Notes on Binder Design: An Antibody Fv against a Sphingomonadales Toxin

The target is a toxin from Sphingomonadales; the sequence shown may be one domain of it: MRDIRLTRAAERDIGDIERFSAAEFGSAATFEYLTGLHEAMAHLRNFPGLGVPRDDLKPDVRSLRYASHRIYYRPMPRGILIQRILHYARQVRREMLDDR
The starting binder is an antibody Fv, numbered sequentially along each chain, heavy then light: VH: DVQLQESGPSLVKPSQTLSLTCSVTGDSVSSDIWSWIRKFPGNRLEYMGYVDQKGNTNYNPSLKSRISITRDTSKNQYYLDLNSVTTEDTATYYCANNSGTYWGQGTLVTVSA VL: DIVLTQSPATLSVTPGNSVSLSCRASQSIGFYLHWYQQKSHESPRLLIKYADLFLSGIPSRFSGSGSGTDFTLSINSVETEDFGMYFCQQGARGNPTFGGGTKLEIK

The predicted pose of the binder on its target:
Amino acid sequence: MRDIRLTRAAERDIGDIERFSAAEFGSAATFEYLTGLHEAMAHLRNFPGLGVPRDDLKPDVRSLRYASHRIYYRPMPRGILIQRILHYARQVRREMLDDR
Amino acid sequence: DVQLQESGPSLVKPSQTLSLTCSVTGDSVSSDIWSWIRKFPGNRLEYMGYVDQKGNTNYNPSLKSRISITRDTSKNQYYLDLNSVTTEDTATYYCANNSGTYWGQGTLVTVSA
Amino acid sequence: DIVLTQSPATLSVTPGNSVSLSCRASQSIGFYLHWYQQKSHESPRLLIKYADLFLSGIPSRFSGSGSGTDFTLSINSVETEDFGMYFCQQGARGNPTFGGGTKLEIK
Repeated sequence: MRDIRLTRAAERDIGDIERFSAAEFGSAATFEYLTGLHEAMAHLRNFPGLGVPRDDLKPDVRSLRYASHRIYYRPMPRGILIQRILHYARQVRREMLDDR
Repeated sequence: DVQLQESGPSLVKPSQTLSLTCSVTGDSVSSDIWSWIRKFPGNRLEYMGYVDQKGNTNYNPSLKSRISITRDTSKNQYYLDLNSVTTEDTATYYCANNSGTYWGQGTLVTVSA
Repeated sequence: DIVLTQSPATLSVTPGNSVSLSCRASQSIGFYLHWYQQKSHESPRLLIKYADLFLSGIPSRFSGSGSGTDFTLSINSVETEDFGMYFCQQGARGNPTFGGGTKLEIK
């Protein structure tokens, strides 16, 4: 019933993580990393309040750290919208959090 | 925004080499993994292979003796060469990024004497 | 190679009714199962990645579920624009493979 939706930017972010991880750590480590990332997003779907509010960026945006990355998302009536998945050291600006 | 477009012959004779080009706009061919996929009559899809960001390739084992996927970063294109074709290679050929978010329109290639 | 078996091969449905499409993998692929829609004379359109992640612009009537070897694409209240072919695809290991497809057609 509740879903996990990705913006176009989040789709690219996952692809970038996959490509970087495969090049640096190999396919087995990448499979494990992405499985954990998927599980983290599933937890956010079930418990949208788990992340930290990021009203400093945009209203209703929250973030949750997973390993080397932060998941930026917004709760939705029927699930969550994953806006970006960025390395935790990356500075994030409001322009990067598009709902498309 | 990323766009892909296949180009090449629509008719190839048996035993010849099928050669196709995918032109990429909106992204660099060196920044993603790029694939060729074909759809046979009867709606069966077959993944043919890819070329990665380093220029390394991986091919479907059933094709590995006949297939070559290459790229030209200066033209922002990547290519399919399929040697020694038979009528069983008649299909619609697609280029796509490996994540599956961007696809070309497809090009029908008929292998016929 | 990992074989994906889709069933049924053809599914006839009246618009407004709901359907479920099955994809079964010959060995465990975790969540690495993706769903595509392909309408006549169009390129495949990615609907769902990693079993249940929705791509940009995908209507909420679509949903994906499953892990390991058994996966389901569900369409709640089918609309006329939904008719066409549906393919599952795995990318867990080796060369990616596609299922044989399910044709969704009007009853």
Nobody has measured binding here: the structures and the outcomes alike are computed by a structure prediction model.

1. The first mutant carries one substitution in CDR-L1, light Y32W. In the starting design, light Y32 packs against F31 and L34 on a target helix. Carrying Y32W, the binder is probably no different from the running best, so the working design keeps its tyrosine. The new tryptophan holds both of those contacts and adds one with target E18. Both side chains are large and aromatic, which likely explains why the swap is tolerated.

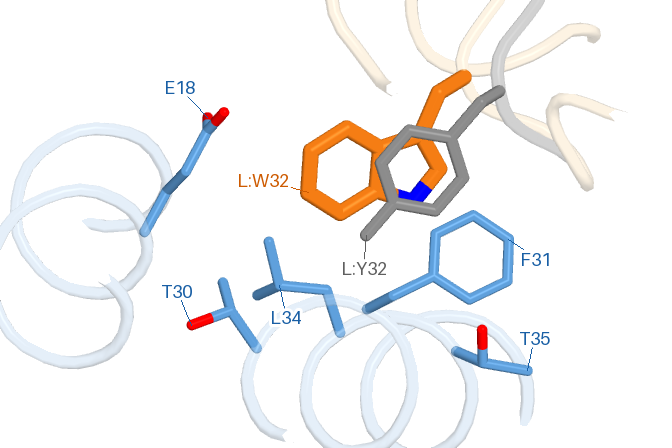
Light Y32W, with the old side chain in gray, the new one in orange and target residues E18, T30, F31, L34 and T35 in blue. Throughout, dashed lines are the polar contacts of just the one model drawn; the text counts only contacts that most of the models share.

2. The next substitution is light G30K, also in CDR-L1. Glycine has no side chain, and light G30 makes only marginal contact with target F31. The predicted outcome of G30K is no real change in binding to the target, and the working design stands. The lysine finds no lasting partner on the toxin, while light Y50, in CDR-L2, loses its hydrogen bond to target E18. A long, charged side chain probably adds little when nothing holds it in place.

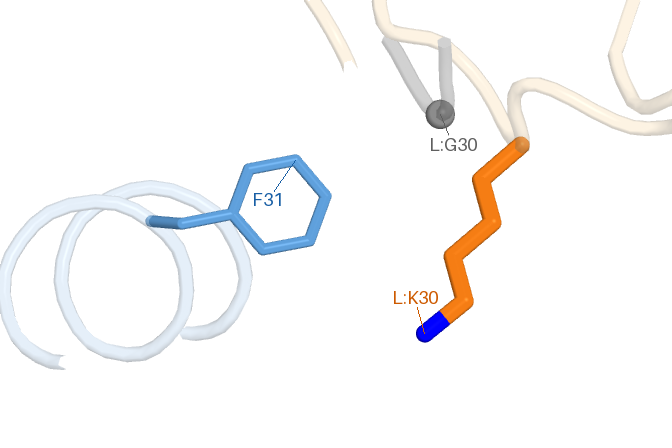
Light G30K, drawn with target residue F31.

3. This mutant combines three light-chain substitutions: G30K and Y32W in CDR-L1, and F54L in CDR-L2. Light G30 and Y32 have the contacts already described. Light F54 packs on target D3, I4 and R5, and its backbone pairs with the backbones of I4 and L6 on a target strand. The complex between the target and the triple variant is predicted to bind more tightly than the running best, and all three substitutions are carried forward. Light K30 now rests on target F31, W32 keeps F31 and L34, and L54 keeps the backbone pairing and its contact with R5 but gives up D3 and I4. The hydrogen bond from light Y50 to target E18 is absent. G30K and Y32W each changed nothing noticeable alone, and F54L was not tried alone, so the gain belongs to the combination.

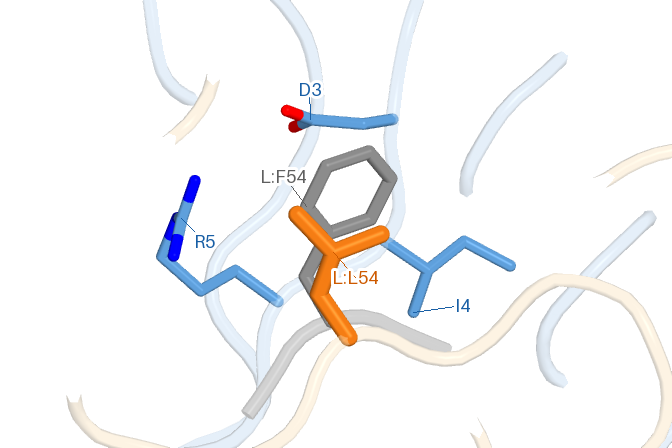
Light F54L, one of the three substitutions in this mutant, drawn with target residues D3, I4 and R5.

4. The fourth mutant returns to the same CDR-L2 position with light L54S. In the working design, light L54 touches target R5 and pairs through its backbone with I4 and L6. Honestly, the L54S mutant looks like a wash by prediction, and the leucine stays. Serine keeps every one of those contacts, and light Y50 regains its hydrogen bond to target E18. The backbone pairing does not depend on the side chain, which may be why a small polar residue serves about as well here.

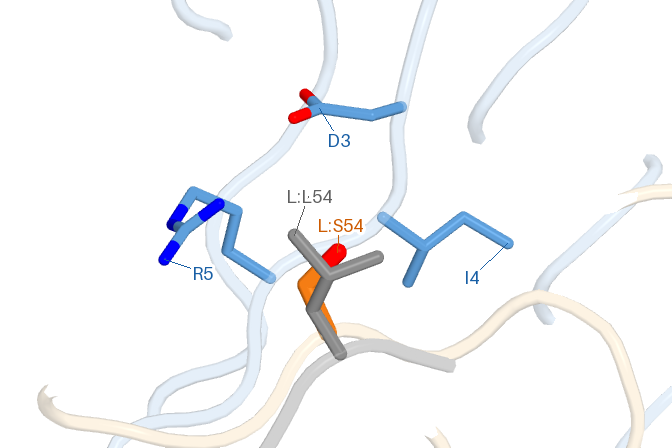
Light L54S, drawn with target residues D3, I4 and R5.

5. Attention moves to CDR-L3 with light A92V. Light A92 only grazes target F31. Carrying A92V, the binder is probably no different from the working design, which is left unchanged. Valine does settle against F31, as a larger hydrophobic side chain might. The extra contact is probably too small to matter.

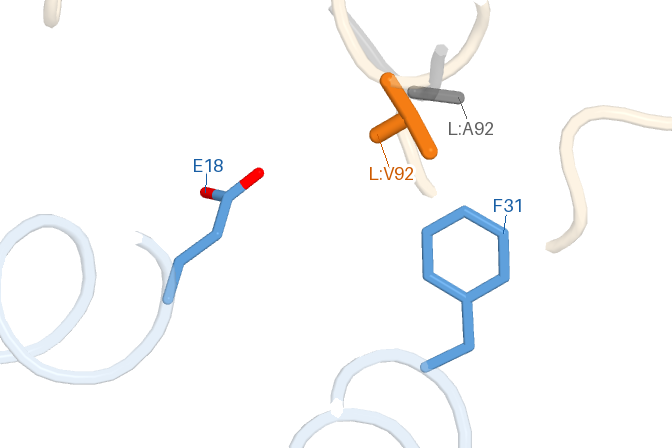
Light A92V, with the old binder laid onto the new pose, drawn with target residues E18 and F31.

6. Next comes light Y50I in CDR-L2. Light Y50 packs on target I14, and its backbone hydrogen-bonds to target H38. The predicted outcome of Y50I is a loss of binding to the target, so the substitution is dropped. Isoleucine keeps the backbone hydrogen bond and leans on H38, but no longer reaches I14. The likely reason is that isoleucine lacks the size and the aromatic ring to fill tyrosine's place.

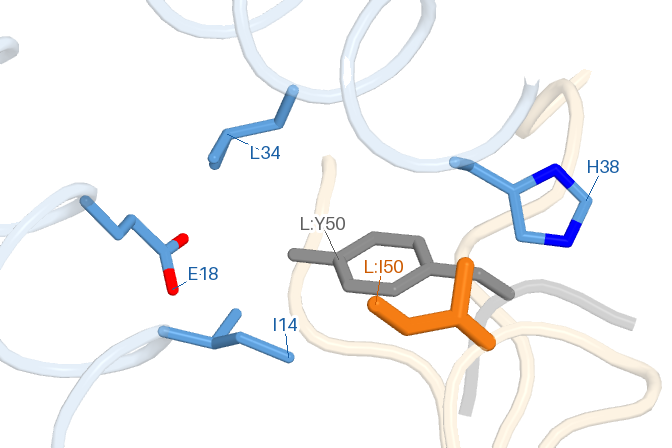
Light Y50I, drawn with target residues I14, E18, L34 and H38.

7. Three CDR-L2 substitutions arrive together: light Y50W, L54F and L55Y. Light Y50 and L54 have the contacts given above, and light L55 packs on target E11. The complex between the target and this variant is predicted to bind less tightly than the running best, and none of the three is kept. Yet the contacts grow: W50 touches I14, L34, H38 and M41, F54 adds D3, Y55 adds L6, and the backbone of light S56 gains a hydrogen bond to E11. The contact list therefore does not explain the loss, and no single substitution can be blamed. It is a useful warning that more contacts need not mean a better predicted binder.

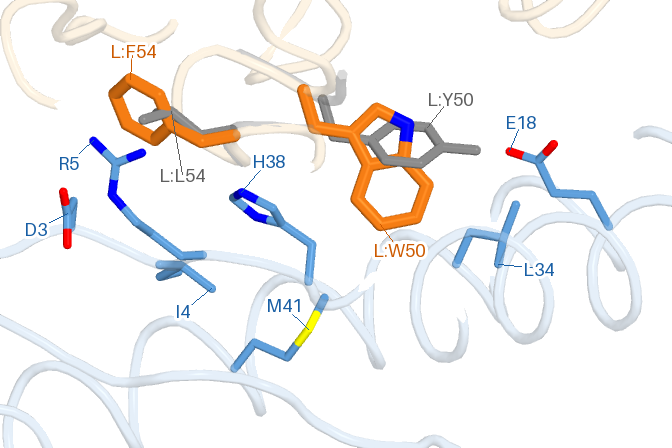
Light Y50W and L54F, drawn with target residues D3, I4, R5, E18, L34, H38 and M41.

8. Another triple mutant carries light W32Y, Y50W and L53Y. W32Y restores the starting residue in CDR-L1; the other two lie in CDR-L2, where light L53 packs on target I4, L6, H38 and M41. Honestly, this mutant looks like a large step backward by prediction, and the working design stays as it was. Y32 keeps F31 and L34, and Y53 keeps all four of its neighbors while its side chain adds a hydrogen bond to the backbone of H38. W50 gains H38 and M41 but loses its backbone hydrogen bond to H38, and light D52 loses its own hydrogen bond to that histidine. Heavy D32 also comes close to target D16, where like charges should repel. These losses may contribute, but the three substitutions cannot be separated.

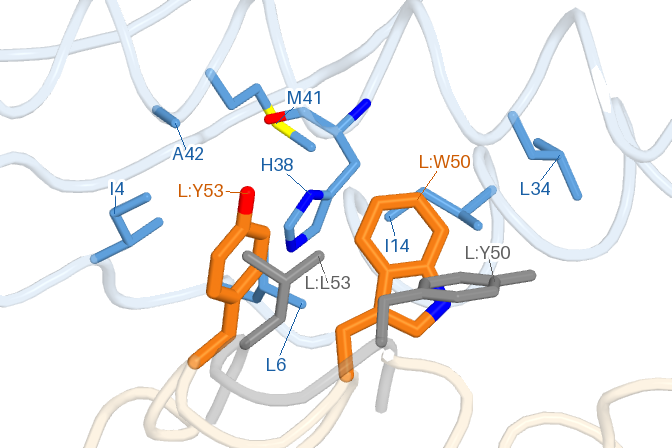
Light L53Y and Y50W, drawn with target residues I4, L6, I14, L34, H38, M41 and A42.

9. The ninth mutant has light F31W in CDR-L1. Light F31 packs on target T35 and H38, on the same helix as target F31. Carrying F31W, the binder is probably no stronger and no weaker than the working design, and the phenylalanine remains. Tryptophan keeps both contacts and adds L34. One aromatic side chain seems able to stand in for the other.

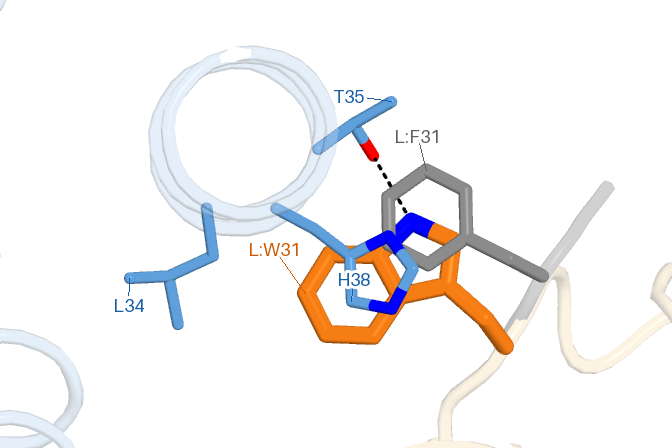
Light F31W, drawn with target residues L34, T35 and H38.

10. On the heavy chain, Y102L changes a CDR-H3 residue that makes only fleeting contact with target R12. The predicted outcome of Y102L is no real change in binding to the target, and the tyrosine is retained. Leucine has no steady contact at all, while light S56 picks up packing on T7 and a backbone hydrogen bond to E11. A residue this peripheral probably has little to lose.

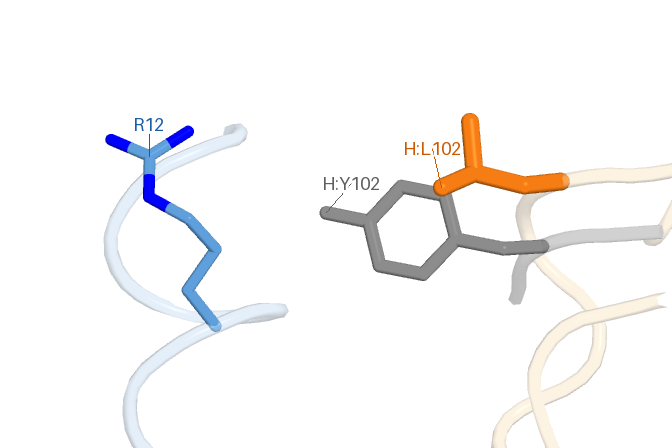
Heavy Y102L, drawn with target residue R12.

11. Light L53V trims the CDR-L2 leucine that packs on target I4, L6, H38 and M41. The complex between the target and the L53V variant is predicted to bind about as tightly as the running best, which remains the working design. Valine, being shorter, keeps I4 and L6 but loses H38 and M41. Elsewhere, heavy D1 forms a salt bridge with R100, heavy Q53 hydrogen-bonds to R19, and heavy S99 packs on E11. These gains may offset what the smaller side chain gives up.

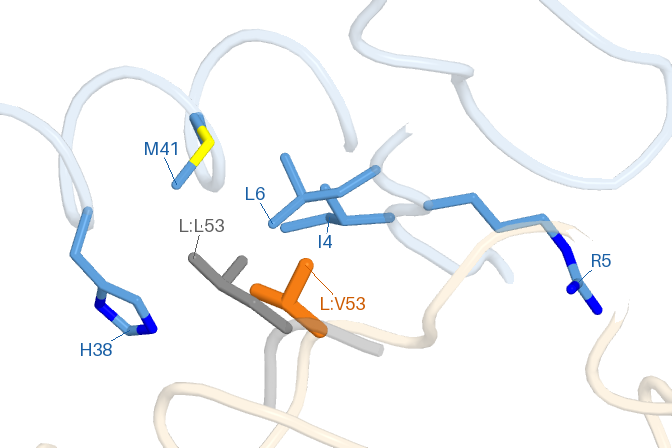
Light L53V, drawn with target residues I4, R5, L6, H38 and M41.

12. Heavy N98K places a lysine in CDR-H3, where heavy N98 has no steady contact with the toxin. Honestly, the N98K mutant looks like an improvement by prediction, and K98 joins the working design. The lysine forms a salt bridge with target E18. Opposite charges attract, and this is the likely source of the gain.

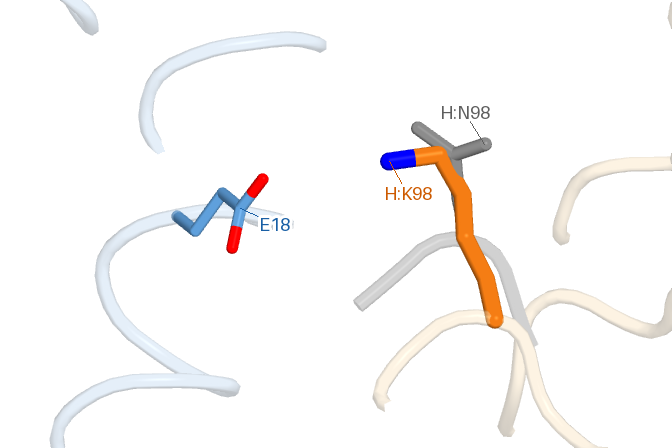
Heavy N98K, drawn with target residue E18.

13. Light F31R revisits the CDR-L1 phenylalanine, which now packs on target L34, T35 and H38. Carrying F31R, the binder is probably weaker than the running best, and F31 stays. Arginine keeps only H38, although light W32 gains a hydrogen bond to T35 and the backbone of light S56 gains one to E11. The loss of aromatic packing is the likely reason, since tryptophan was tolerated here.

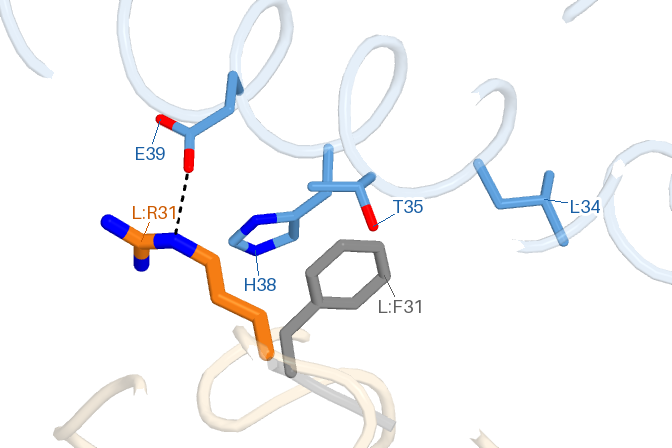
Light F31R, drawn with target residues L34, T35, H38 and E39.

14. Light F31K tests the other long, positively charged residue at that position, against the same three contacts. The predicted outcome of F31K is again a loss of binding to the target, and the working design is unchanged. Lysine also keeps only H38, and it sits near target R45, a like charge. The same two hydrogen bonds appear elsewhere as with arginine. As before, they do not seem to make up for the missing aromatic ring.

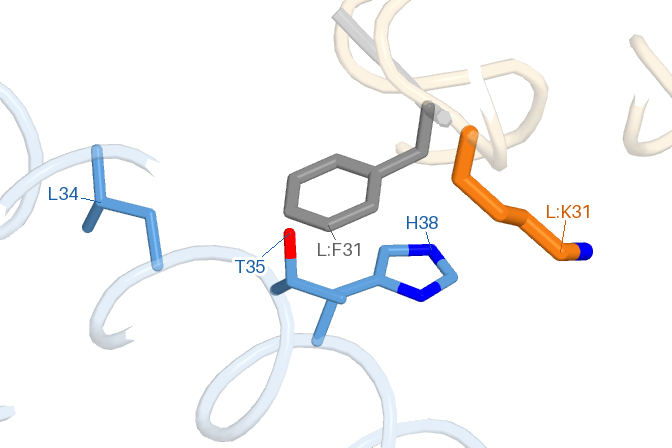
Light F31K, drawn with target residues L34, T35 and H38.

15. Heavy S99G removes a small polar side chain from CDR-H3, beside K98. Heavy S99 has no steady contact with the target. The complex between the target and the S99G variant is predicted to bind more tightly than the running best, and G99 is carried forward. Glycine touches nothing either. Light W32 gains a hydrogen bond to target T35, but the same bond appeared in both weaker F31 mutants, so the contacts leave this gain largely unexplained.

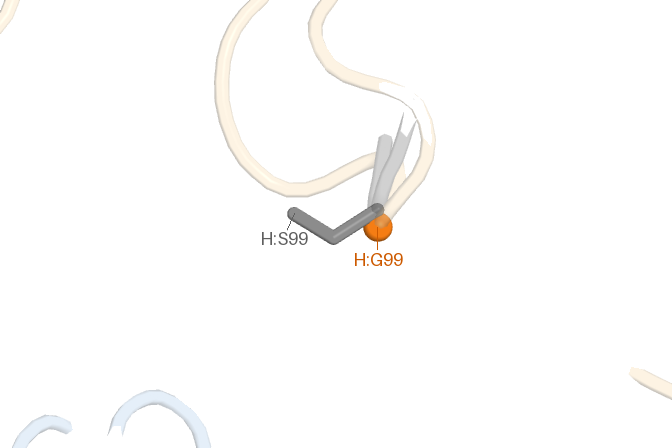
Heavy S99G, where no target residue is close enough to be drawn.

The best design overall is this last one, which carries light G30K, Y32W and F54L with heavy N98K and S99G. It is predicted to be a far stronger binder than the starting design, and the model is confident in its interface.
The final sequence, heavy then light: VH: DVQLQESGPSLVKPSQTLSLTCSVTGDSVSSDIWSWIRKFPGNRLEYMGYVDQKGNTNYNPSLKSRISITRDTSKNQYYLDLNSVTTEDTATYYCANKGGTYWGQGTLVTVSA VL: DIVLTQSPATLSVTPGNSVSLSCRASQSIKFWLHWYQQKSHESPRLLIKYADLLLSGIPSRFSGSGSGTDFTLSINSVETEDFGMYFCQQGARGNPTFGGGTKLEIK

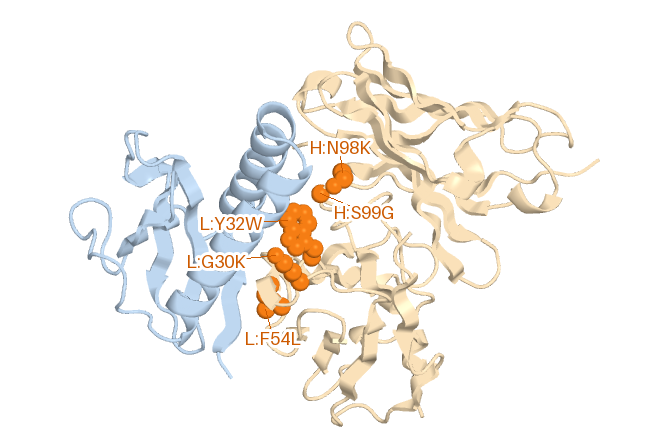
The whole final complex, with the target in pale blue, the binder in pale orange and the side chains that differ from the start as orange spheres.

What does this target want from a binder? The predictions favor a light chain that does most of the work. At light 31, facing target L34, T35 and H38, they favor an aromatic residue: phenylalanine and tryptophan fare alike, while arginine and lysine both fare worse. Light 32 also suits a large aromatic, with no clear preference between tyrosine and tryptophan. At light 50, tyrosine is the safest choice. Isoleucine is worse, and tryptophan appears only in two losing combinations, so its own effect is unknown.

Light 53 wants a hydrophobic residue against target I4 and L6. Leucine and valine look equivalent, and tyrosine was seen only in a poor combination. At light 54, the backbone pairing with the target strand persists whatever the side chain, and leucine or serine will do. On the heavy chain, a positive charge at 98 suits target E18, and glycine at 99 helps for reasons the contacts do not show. The main things to avoid are a positive charge at light 31, a small aliphatic residue at light 50, and the assumption that a longer contact list means a stronger binder.